The target is a DUF2846 domain-containing protein from Acinetobacter.

Target sequence: MIRSGSLVLLSLLLTACGTPLSTYNKPSNLLFQQKDGNSNQVIHVYRDNKLCLNDDKNRQVCPINFYIDDFKAGTFYINNKANYYLKPDAYVLKVKSCKTECATYVFKLDLNNQLKAPDFKISIDENDKPFITQISTQGVS

Starting antibody Fv, each chain numbered sequentially: VH: QVQLVQSGAEVKKPGASVKVSCKASGYNFADHGMHWVRQAPGQGLEWMGYIYAKADLAKYNEKFRGKATMTSDTSASTAYMELSSLRSDDTAVYYCARLPNTDEDFSYWGQGTTVTVSS VL: DIVMTQSPSTLSASVGDRVTITCKASQDIQDKLAWYQQKPGKAPKLLISDADILQSGVPSRFSGSGSGTEFTLTISSLQPDDFATYFCQQYYELPYTFGQGTKLEIK

In silico complex, binder last:
Amino acid sequence: MIRSGSLVLLSLLLTACGTPLSTYNKPSNLLFQQKDGNSNQVIHVYRDNKLCLNDDKNRQVCPINFYIDDFKAGTFYINNKANYYLKPDAYVLKVKSCKTECATYVFKLDLNNQLKAPDFKISIDENDKPFITQISTQGVS
Amino acid sequence: QVQLVQSGAEVKKPGASVKVSCKASGYNFADHGMHWVRQAPGQGLEWMGYIYAKADLAKYNEKFRGKATMTSDTSASTAYMELSSLRSDDTAVYYCARLPNTDEDFSYWGQGTTVTVSS
Amino acid sequence: DIVMTQSPSTLSASVGDRVTITCKASQDIQDKLAWYQQKPGKAPKLLISDADILQSGVPSRFSGSGSGTEFTLTISSLQPDDFATYFCQQYYELPYTFGQGTKLEIK
Repeated sequence: MIRSGSLVLLSLLLTACGTPLSTYNKPSNLLFQQKDGNSNQVIHVYRDNKLCLNDDKNRQVCPINFYIDDFKAGTFYINNKANYYLKPDAYVLKVKSCKTECATYVFKLDLNNQLKAPDFKISIDENDKPFITQISTQGVS
Repeated sequence: QVQLVQSGAEVKKPGASVKVSCKASGYNFADHGMHWVRQAPGQGLEWMGYIYAKADLAKYNEKFRGKATMTSDTSASTAYMELSSLRSDDTAVYYCARLPNTDEDFSYWGQGTTVTVSS
Repeated sequence: DIVMTQSPSTLSASVGDRVTITCKASQDIQDKLAWYQQKPGKAPKLLISDADILQSGVPSRFSGSGSGTEFTLTISSLQPDDFATYFCQQYYELPYTFGQGTKLEIK
């Protein structure tokens, strides 16, 4: 085994350190992405631009994990968005964020009663606690 | 040190009902789903459904719709499963469990509750 | 519902043997597969999650592999404590489903 990593390690150290900025561009670990005959109802989920205390857009240590029925369905940094394709059913939507300790928020969604695709905002409050709100789709970007 | 402690064995006649309890400790009960799994004598495991206490939402395997009712008491950190209109083929061990999911790679099981249905 | 089919149903082996148990899913479940060990009168014990992630406290002679529709559990050198029934389980979608089980018996 050749330990030529001193010179290569110095180069790789510069390329392997920290969280790449591209990590913040889109949600990761997405599920429920396939529309089909059974999973034909869409929900729209986005995280707003509210940063956790002491974060900035280029160094976020406070992602929000989003769950549908305890299936982790995405990790959201600010301004991230995703769509999910679900069967007509009732669901638990959950968000979790673990900065110093873990906090969760749940929202009960019933798609059986809906004819329109609902929009959900994921955000953080002034105490770094995550939450979900259903928002109006009328004239909103 | 998560523990799931279930109520004791039950012997019932056909047509009766039974309510099995599962007391959880060592974690935040309300923030996680509690699953129920059945095992008939000498048989494999069948997922029956789960309840998520904080949302007061239960979801069932279609096979057990109308047979099983899952509820919870968050203040007691306890999940319940009631079986109605018992028949001899409802004889089984019933487990409460936390099962693996995409975020959590572990499981915790209660000790099981034997329900025997005989005339 | 996703059907999980295990083979063999019964396996006879001796201490020190290498054994392999297979599990086939009726559709692609990615790596969302768990393996359990169950001894008589006891609750199942999780051995492996995500097809190949060994649980804390489980001996390294246990390993899992596979993705998609075909999965294997391997015990590299059987010990007396390993004679039990083994189940696979998918957690890719509800309802969760289990394989029918493989009983591993002493030869």

All structures and effects of sequence changes described here are computational predictions, not measurements.

The first design carries light-chain L94V, at a leucine that rests against target Phe71. Binding-wise, the variant is predicted to be impaired. Valine still meets Phe71, and light-chain Tyr92 picks up target Leu31, so the contacts do not explain the drop. The starting Fv remains the working design.

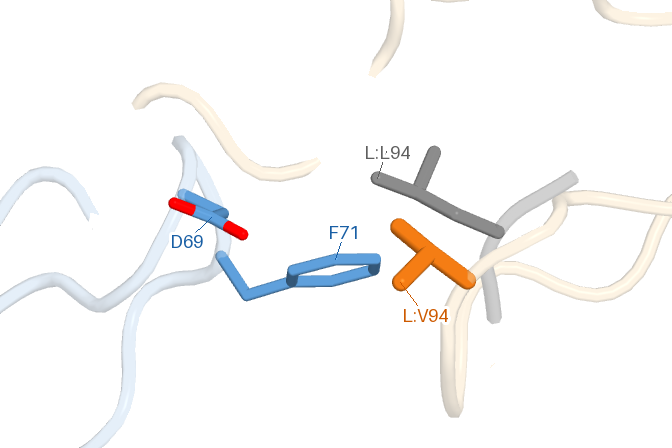
Light-chain L94V near target Asp69 and Phe71, with the old side chain gray, the new one orange and target residues blue. Only one of the repeated predictions is pictured each time, with dashes for its possible hydrogen bonds; the discussion ignores those that don't recur across predictions.

Heavy-chain D103S replaces a CDR-H3 aspartate that lies against target Tyr67 and hydrogen-bonds to it. The variant's affinity is estimated to be far lower than that of the working design. No reliable complex emerges, though the missing carboxylate is a plausible cause.

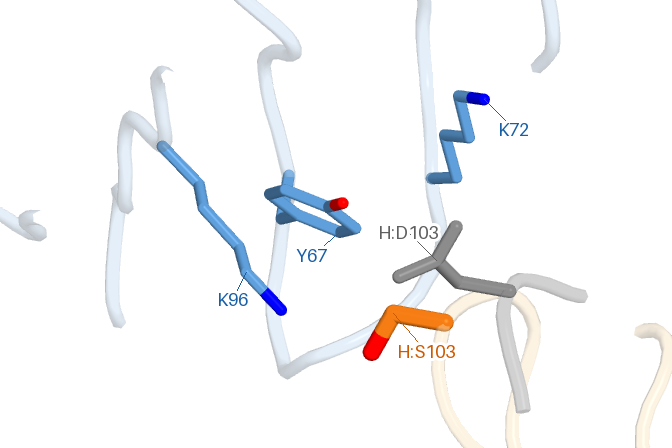
Heavy-chain D103S with target Tyr67, Lys72 and Lys96.

Next comes heavy-chain Y52I/N101T/D103G. Tyr52 contacts target Asp70, Val92 and Val106 and hydrogen-bonds to Lys94, while Asn101 grazes target Asp70 and Asp103 engages target Tyr67. The combination is modelled as affinity-reducing. Ile52 keeps only target Val92, and Gly103 merely brushes target Lys72. These losses probably outweigh Thr101's new hydrogen bond to the target Asp70 backbone, though no single swap can be blamed.

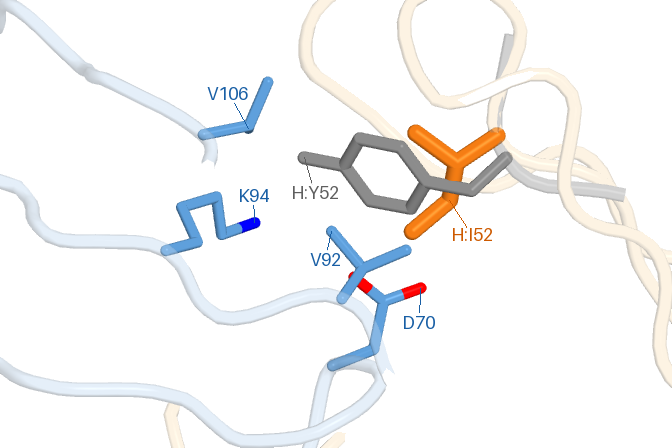
Heavy-chain Y52I with target Asp70, Val92, Lys94 and Val106.

Heavy-chain K59R alters a CDR-H2 lysine that forms salt bridges with target Asp69 and Asp89 and hydrogen-bonds to the Ala90 backbone. The swap is a predicted loss for binding. Arginine keeps those bonds and adds packing against target Ala90 and Tyr91, so the contacts offer no clear cause.

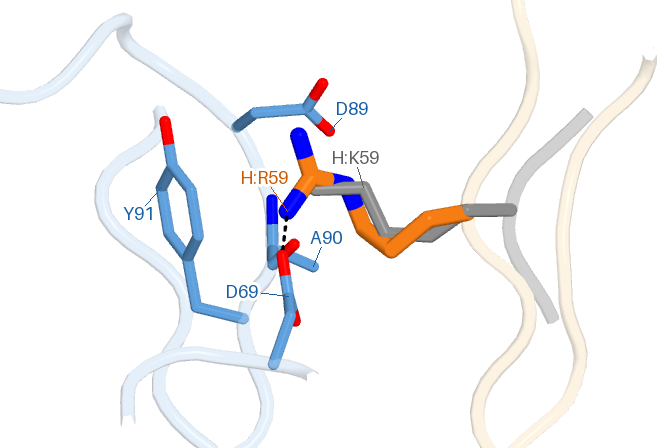
Heavy-chain K59R with target Asp69, Asp89, Ala90 and Tyr91.

Heavy-chain A55E changes a CDR-H2 alanine that touches target Val92. Binding is expected to be impaired. Glutamate leaves Val92 for target Val106 and Lys108 but forms no salt bridge, suggesting an uncompensated charge on a largely nonpolar patch.

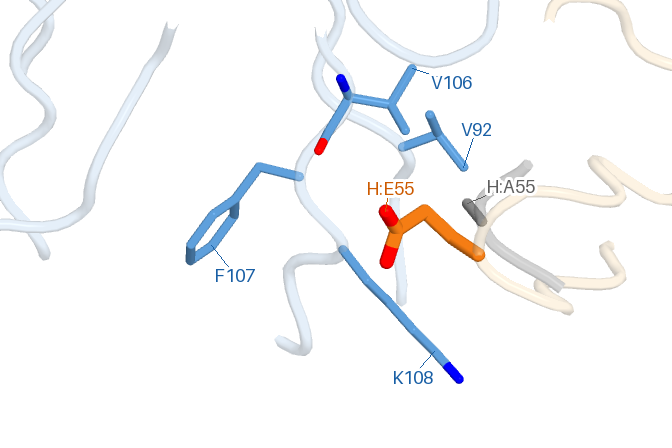
Heavy-chain A55E with target Val92, Val106, Phe107 and Lys108.

Light-chain Y92N replaces a CDR-L3 tyrosine that only skims target Phe71. Estimated affinity stays close to that of the working design, and the swap is not kept. Asparagine's contact is equally faint, so this position probably contributes little.

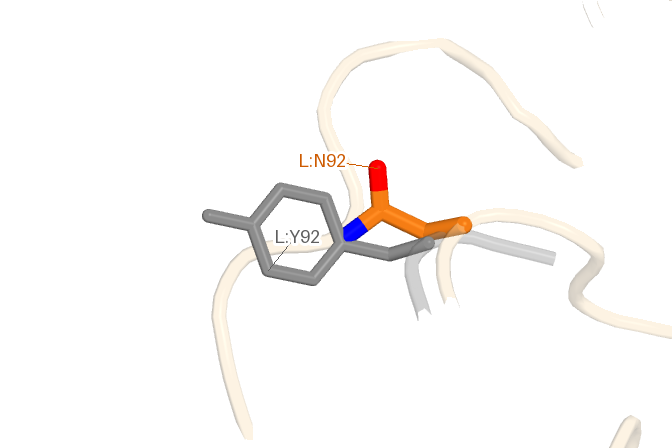
Light-chain Y92N, with no target residue near enough to draw.

Heavy-chain D103M returns to the aspartate bonded to target Tyr67. The change is computed to be strongly affinity-reducing, and there is no dependable complex to inspect. Together with the serine and glycine designs, this suggests that aspartate's polar chemistry matters here more than bulk.

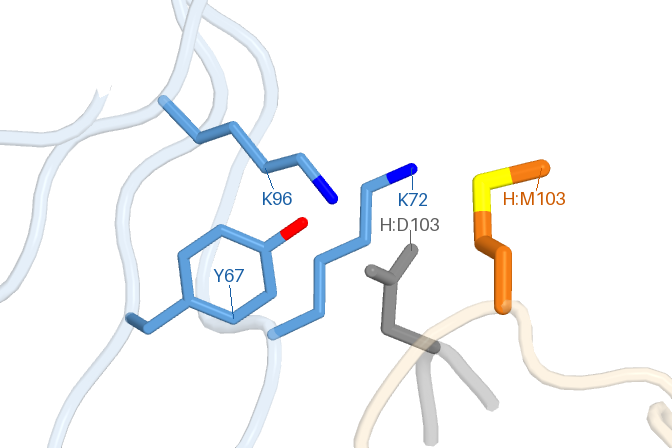
Heavy-chain D103M with target Tyr67, Lys72 and Lys96.

Heavy-chain A55F/E104N is paired with light-chain Y96P. Ala55 touches target Val92, Glu104 has no stable partner, and Tyr96 leans on target Phe71. The set is a predicted gain for binding and becomes the working design. Phe55 spreads across target Val92, Val106, Phe107 and Lys108, Pro96 retains target Phe71, and Asn104 remains unengaged. Elsewhere, heavy-chain His35 gains a hydrogen bond to target Asp70, and heavy-chain Asn101 takes over from Thr102 in bonding to the target Lys72 backbone. An aromatic ring covering nonpolar strand residues is a plausible benefit, but the three swaps cannot be credited separately.

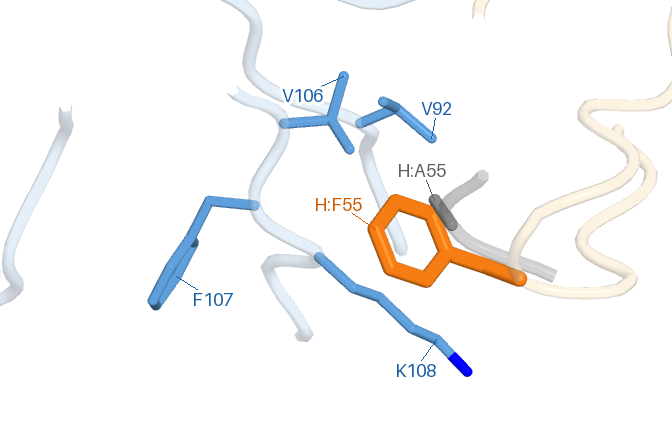
Heavy-chain A55F with target Val92, Val106, Phe107 and Lys108.

Heavy-chain N101D comes with light-chain K32R/I53T. Asn101 shares a backbone hydrogen bond with target Lys72, Lys32 touches target Leu31, and Ile53 makes no lasting contact. Binding-wise, the variant is predicted to be unchanged, and it is set aside. Asp101 trades the backbone bond for packing against target Tyr67 and a salt bridge to Lys96. Arg32 bonds to the backbones of target Asn29 and Lys72, while heavy-chain Thr102 loses target Asp70. Gains and losses may cancel.

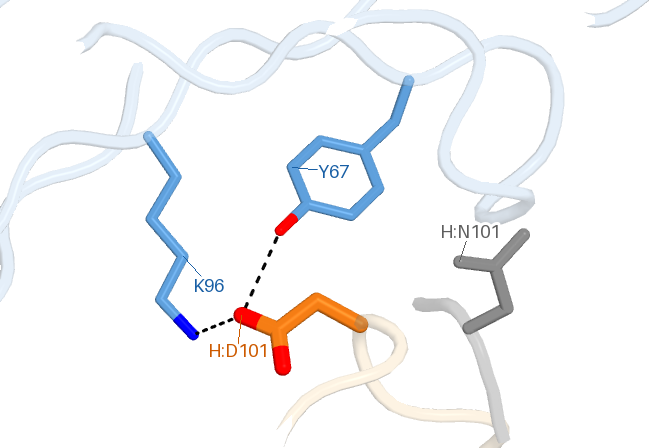
Heavy-chain N101D with target Tyr67 and Lys96, the old binder overlaid on the new pose.

Heavy-chain H32Y enlarges a CDR-H1 histidine that grazes target Asp70 and Lys94. Affinity is estimated to be close to that of the working design, which stays in place. Tyrosine remains peripheral, which may explain the indifference, although a few contacts elsewhere disappear, including a salt bridge from heavy-chain Asp103 to target Lys94.

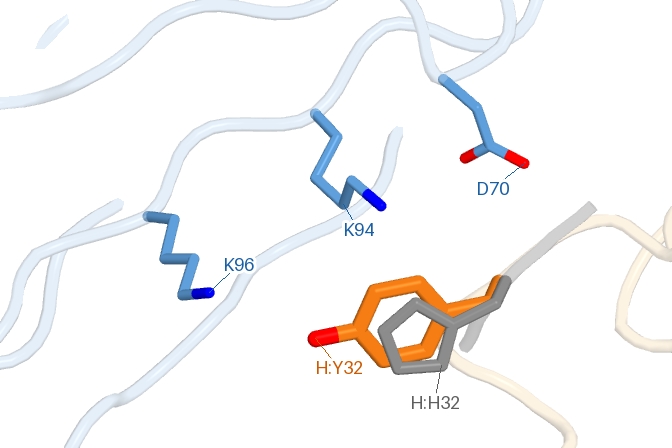
Heavy-chain H32Y with target Asp70, Lys94 and Lys96.

Light-chain L94V is now made in the current working design, where the leucine contacts target Asp69 and Phe71. The swap is modelled as affinity-enhancing and is carried forward. Valine sits against target Phe32 and Phe71, and heavy-chain Tyr50 and the Asp103 backbone gain contacts with target Asp70, although light-chain Tyr91 loses target Phe71. Since the same swap was unfavorable in the starting Fv, context matters. Nearby light-chain Pro96 may position the loop differently, but the accompanying heavy-chain changes could also be responsible.

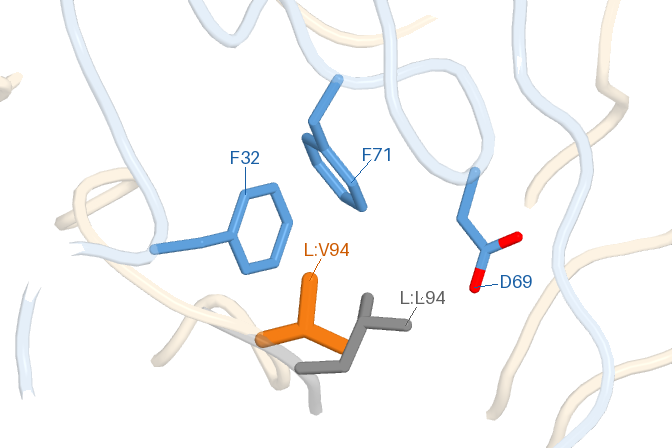
Light-chain L94V with target Phe32, Asp69 and Phe71.

Light-chain S49F changes a framework serine with no persistent target contact. It is predicted to be binding-neutral and is not adopted. Phenylalanine finds no partner either, which probably explains the result, though the backbone bond between heavy-chain Asp103 and target Asp70 lapses.

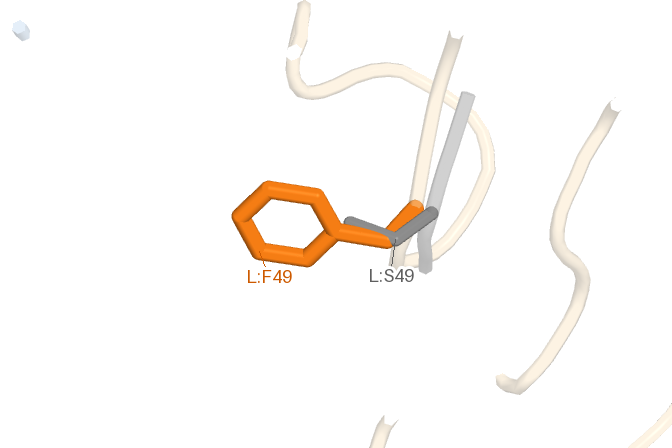
Light-chain S49F, with no target residue in drawing range.

Heavy-chain P100S replaces a CDR-H3 proline that has no stable hold on the target. Predicted binding is improved, and this becomes the working design. Serine makes no lasting contact itself, but heavy-chain Leu99 now meets target Asp70 and Phe71 in place of heavy-chain Thr102. The bond to target Lys72 also passes from heavy-chain Asn101 to the Thr102 backbone. Removing proline's constraint probably lets the loop settle into a better fit.

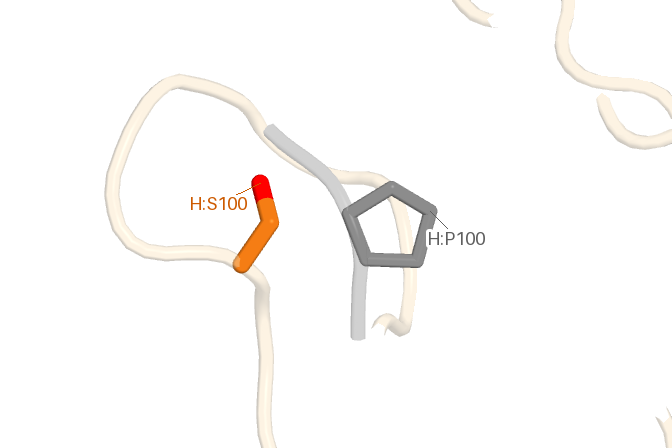
Heavy-chain P100S, the old binder overlaid on the new pose, with no target residue near enough to draw.

In heavy-chain D31W/F55M/L57S, the original Asp31 bonds through its backbone to target Lys94, Phe55 covers the patch around target Val106, and Leu57 lies along target Ala90, Tyr91 and Val92. The combination is computed to be affinity-neutral and is not kept. Trp31 preserves the backbone bond and adds target Thr104 and Val106, Met55 loses target Phe107, and Ser57 only brushes target Val92. New CDR-H1 packing may offset what CDR-H2 gives up.

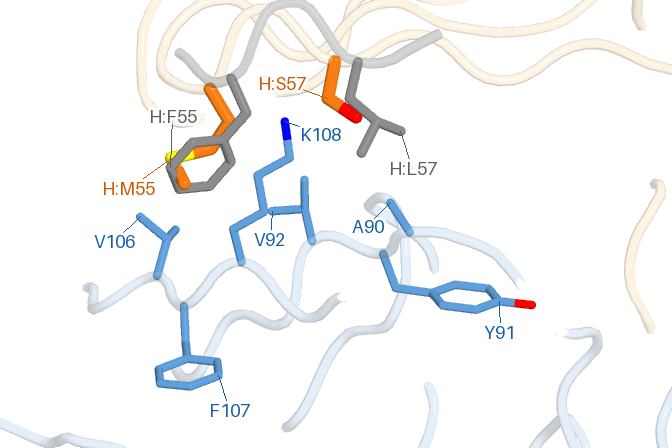
Heavy-chain F55M/L57S with target Ala90, Tyr91, Val92, Val106, Phe107 and Lys108.

The best design overall combines heavy-chain A55F/P100S/E104N with light-chain L94V/Y96P. It has a confidently modelled interface and is predicted to bind far better than the starting Fv.

Final sequence: VH: QVQLVQSGAEVKKPGASVKVSCKASGYNFADHGMHWVRQAPGQGLEWMGYIYAKFDLAKYNEKFRGKATMTSDTSASTAYMELSSLRSDDTAVYYCARLSNTDNDFSYWGQGTTVTVSS VL: DIVMTQSPSTLSASVGDRVTITCKASQDIQDKLAWYQQKPGKAPKLLISDADILQSGVPSRFSGSGSGTEFTLTISSLQPDDFATYFCQQYYEVPPTFGQGTKLEIK

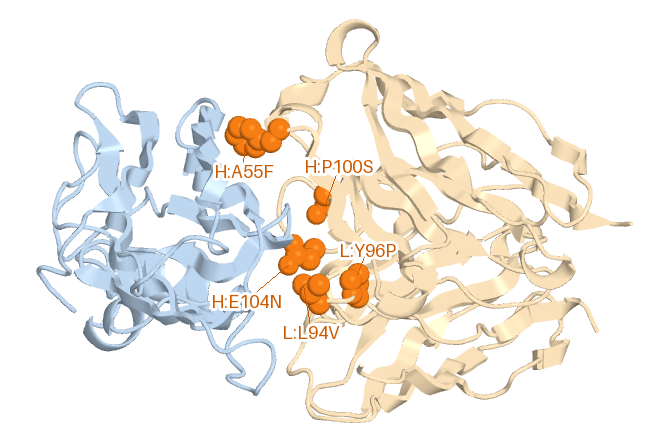
The final complex, with the target pale blue, the binder pale orange and side chains that differ from the start as orange spheres.

The predictions favor nonpolar cover for two parts of this target. The strand surface around target Val92 and Val106 takes aromatic or aliphatic side chains, here heavy-chain Tyr52, Phe55 and Leu57. Target Phe71 is surrounded by heavy-chain His35, Trp47, Leu99 and Asn104, along with the compact light-chain Val94 and Pro96. The target's acidic loop residues call for cations and hydrogen-bond donors: heavy-chain Lys59 bridges target Asp69 and Asp89, while heavy-chain Tyr50 and His35 bond to target Asp69 and Asp70, respectively.

In the heavy chain, the predictions favor serine over proline at 100 and disfavor glutamate at 55 and arginine at 59. They also favor keeping Asp103: it is not among the final direct contacts, but every design that replaces it in the starting Fv fares worse. Extra contacts alone do not ensure better predicted binding, and a rejected swap can deserve another try once its surroundings change.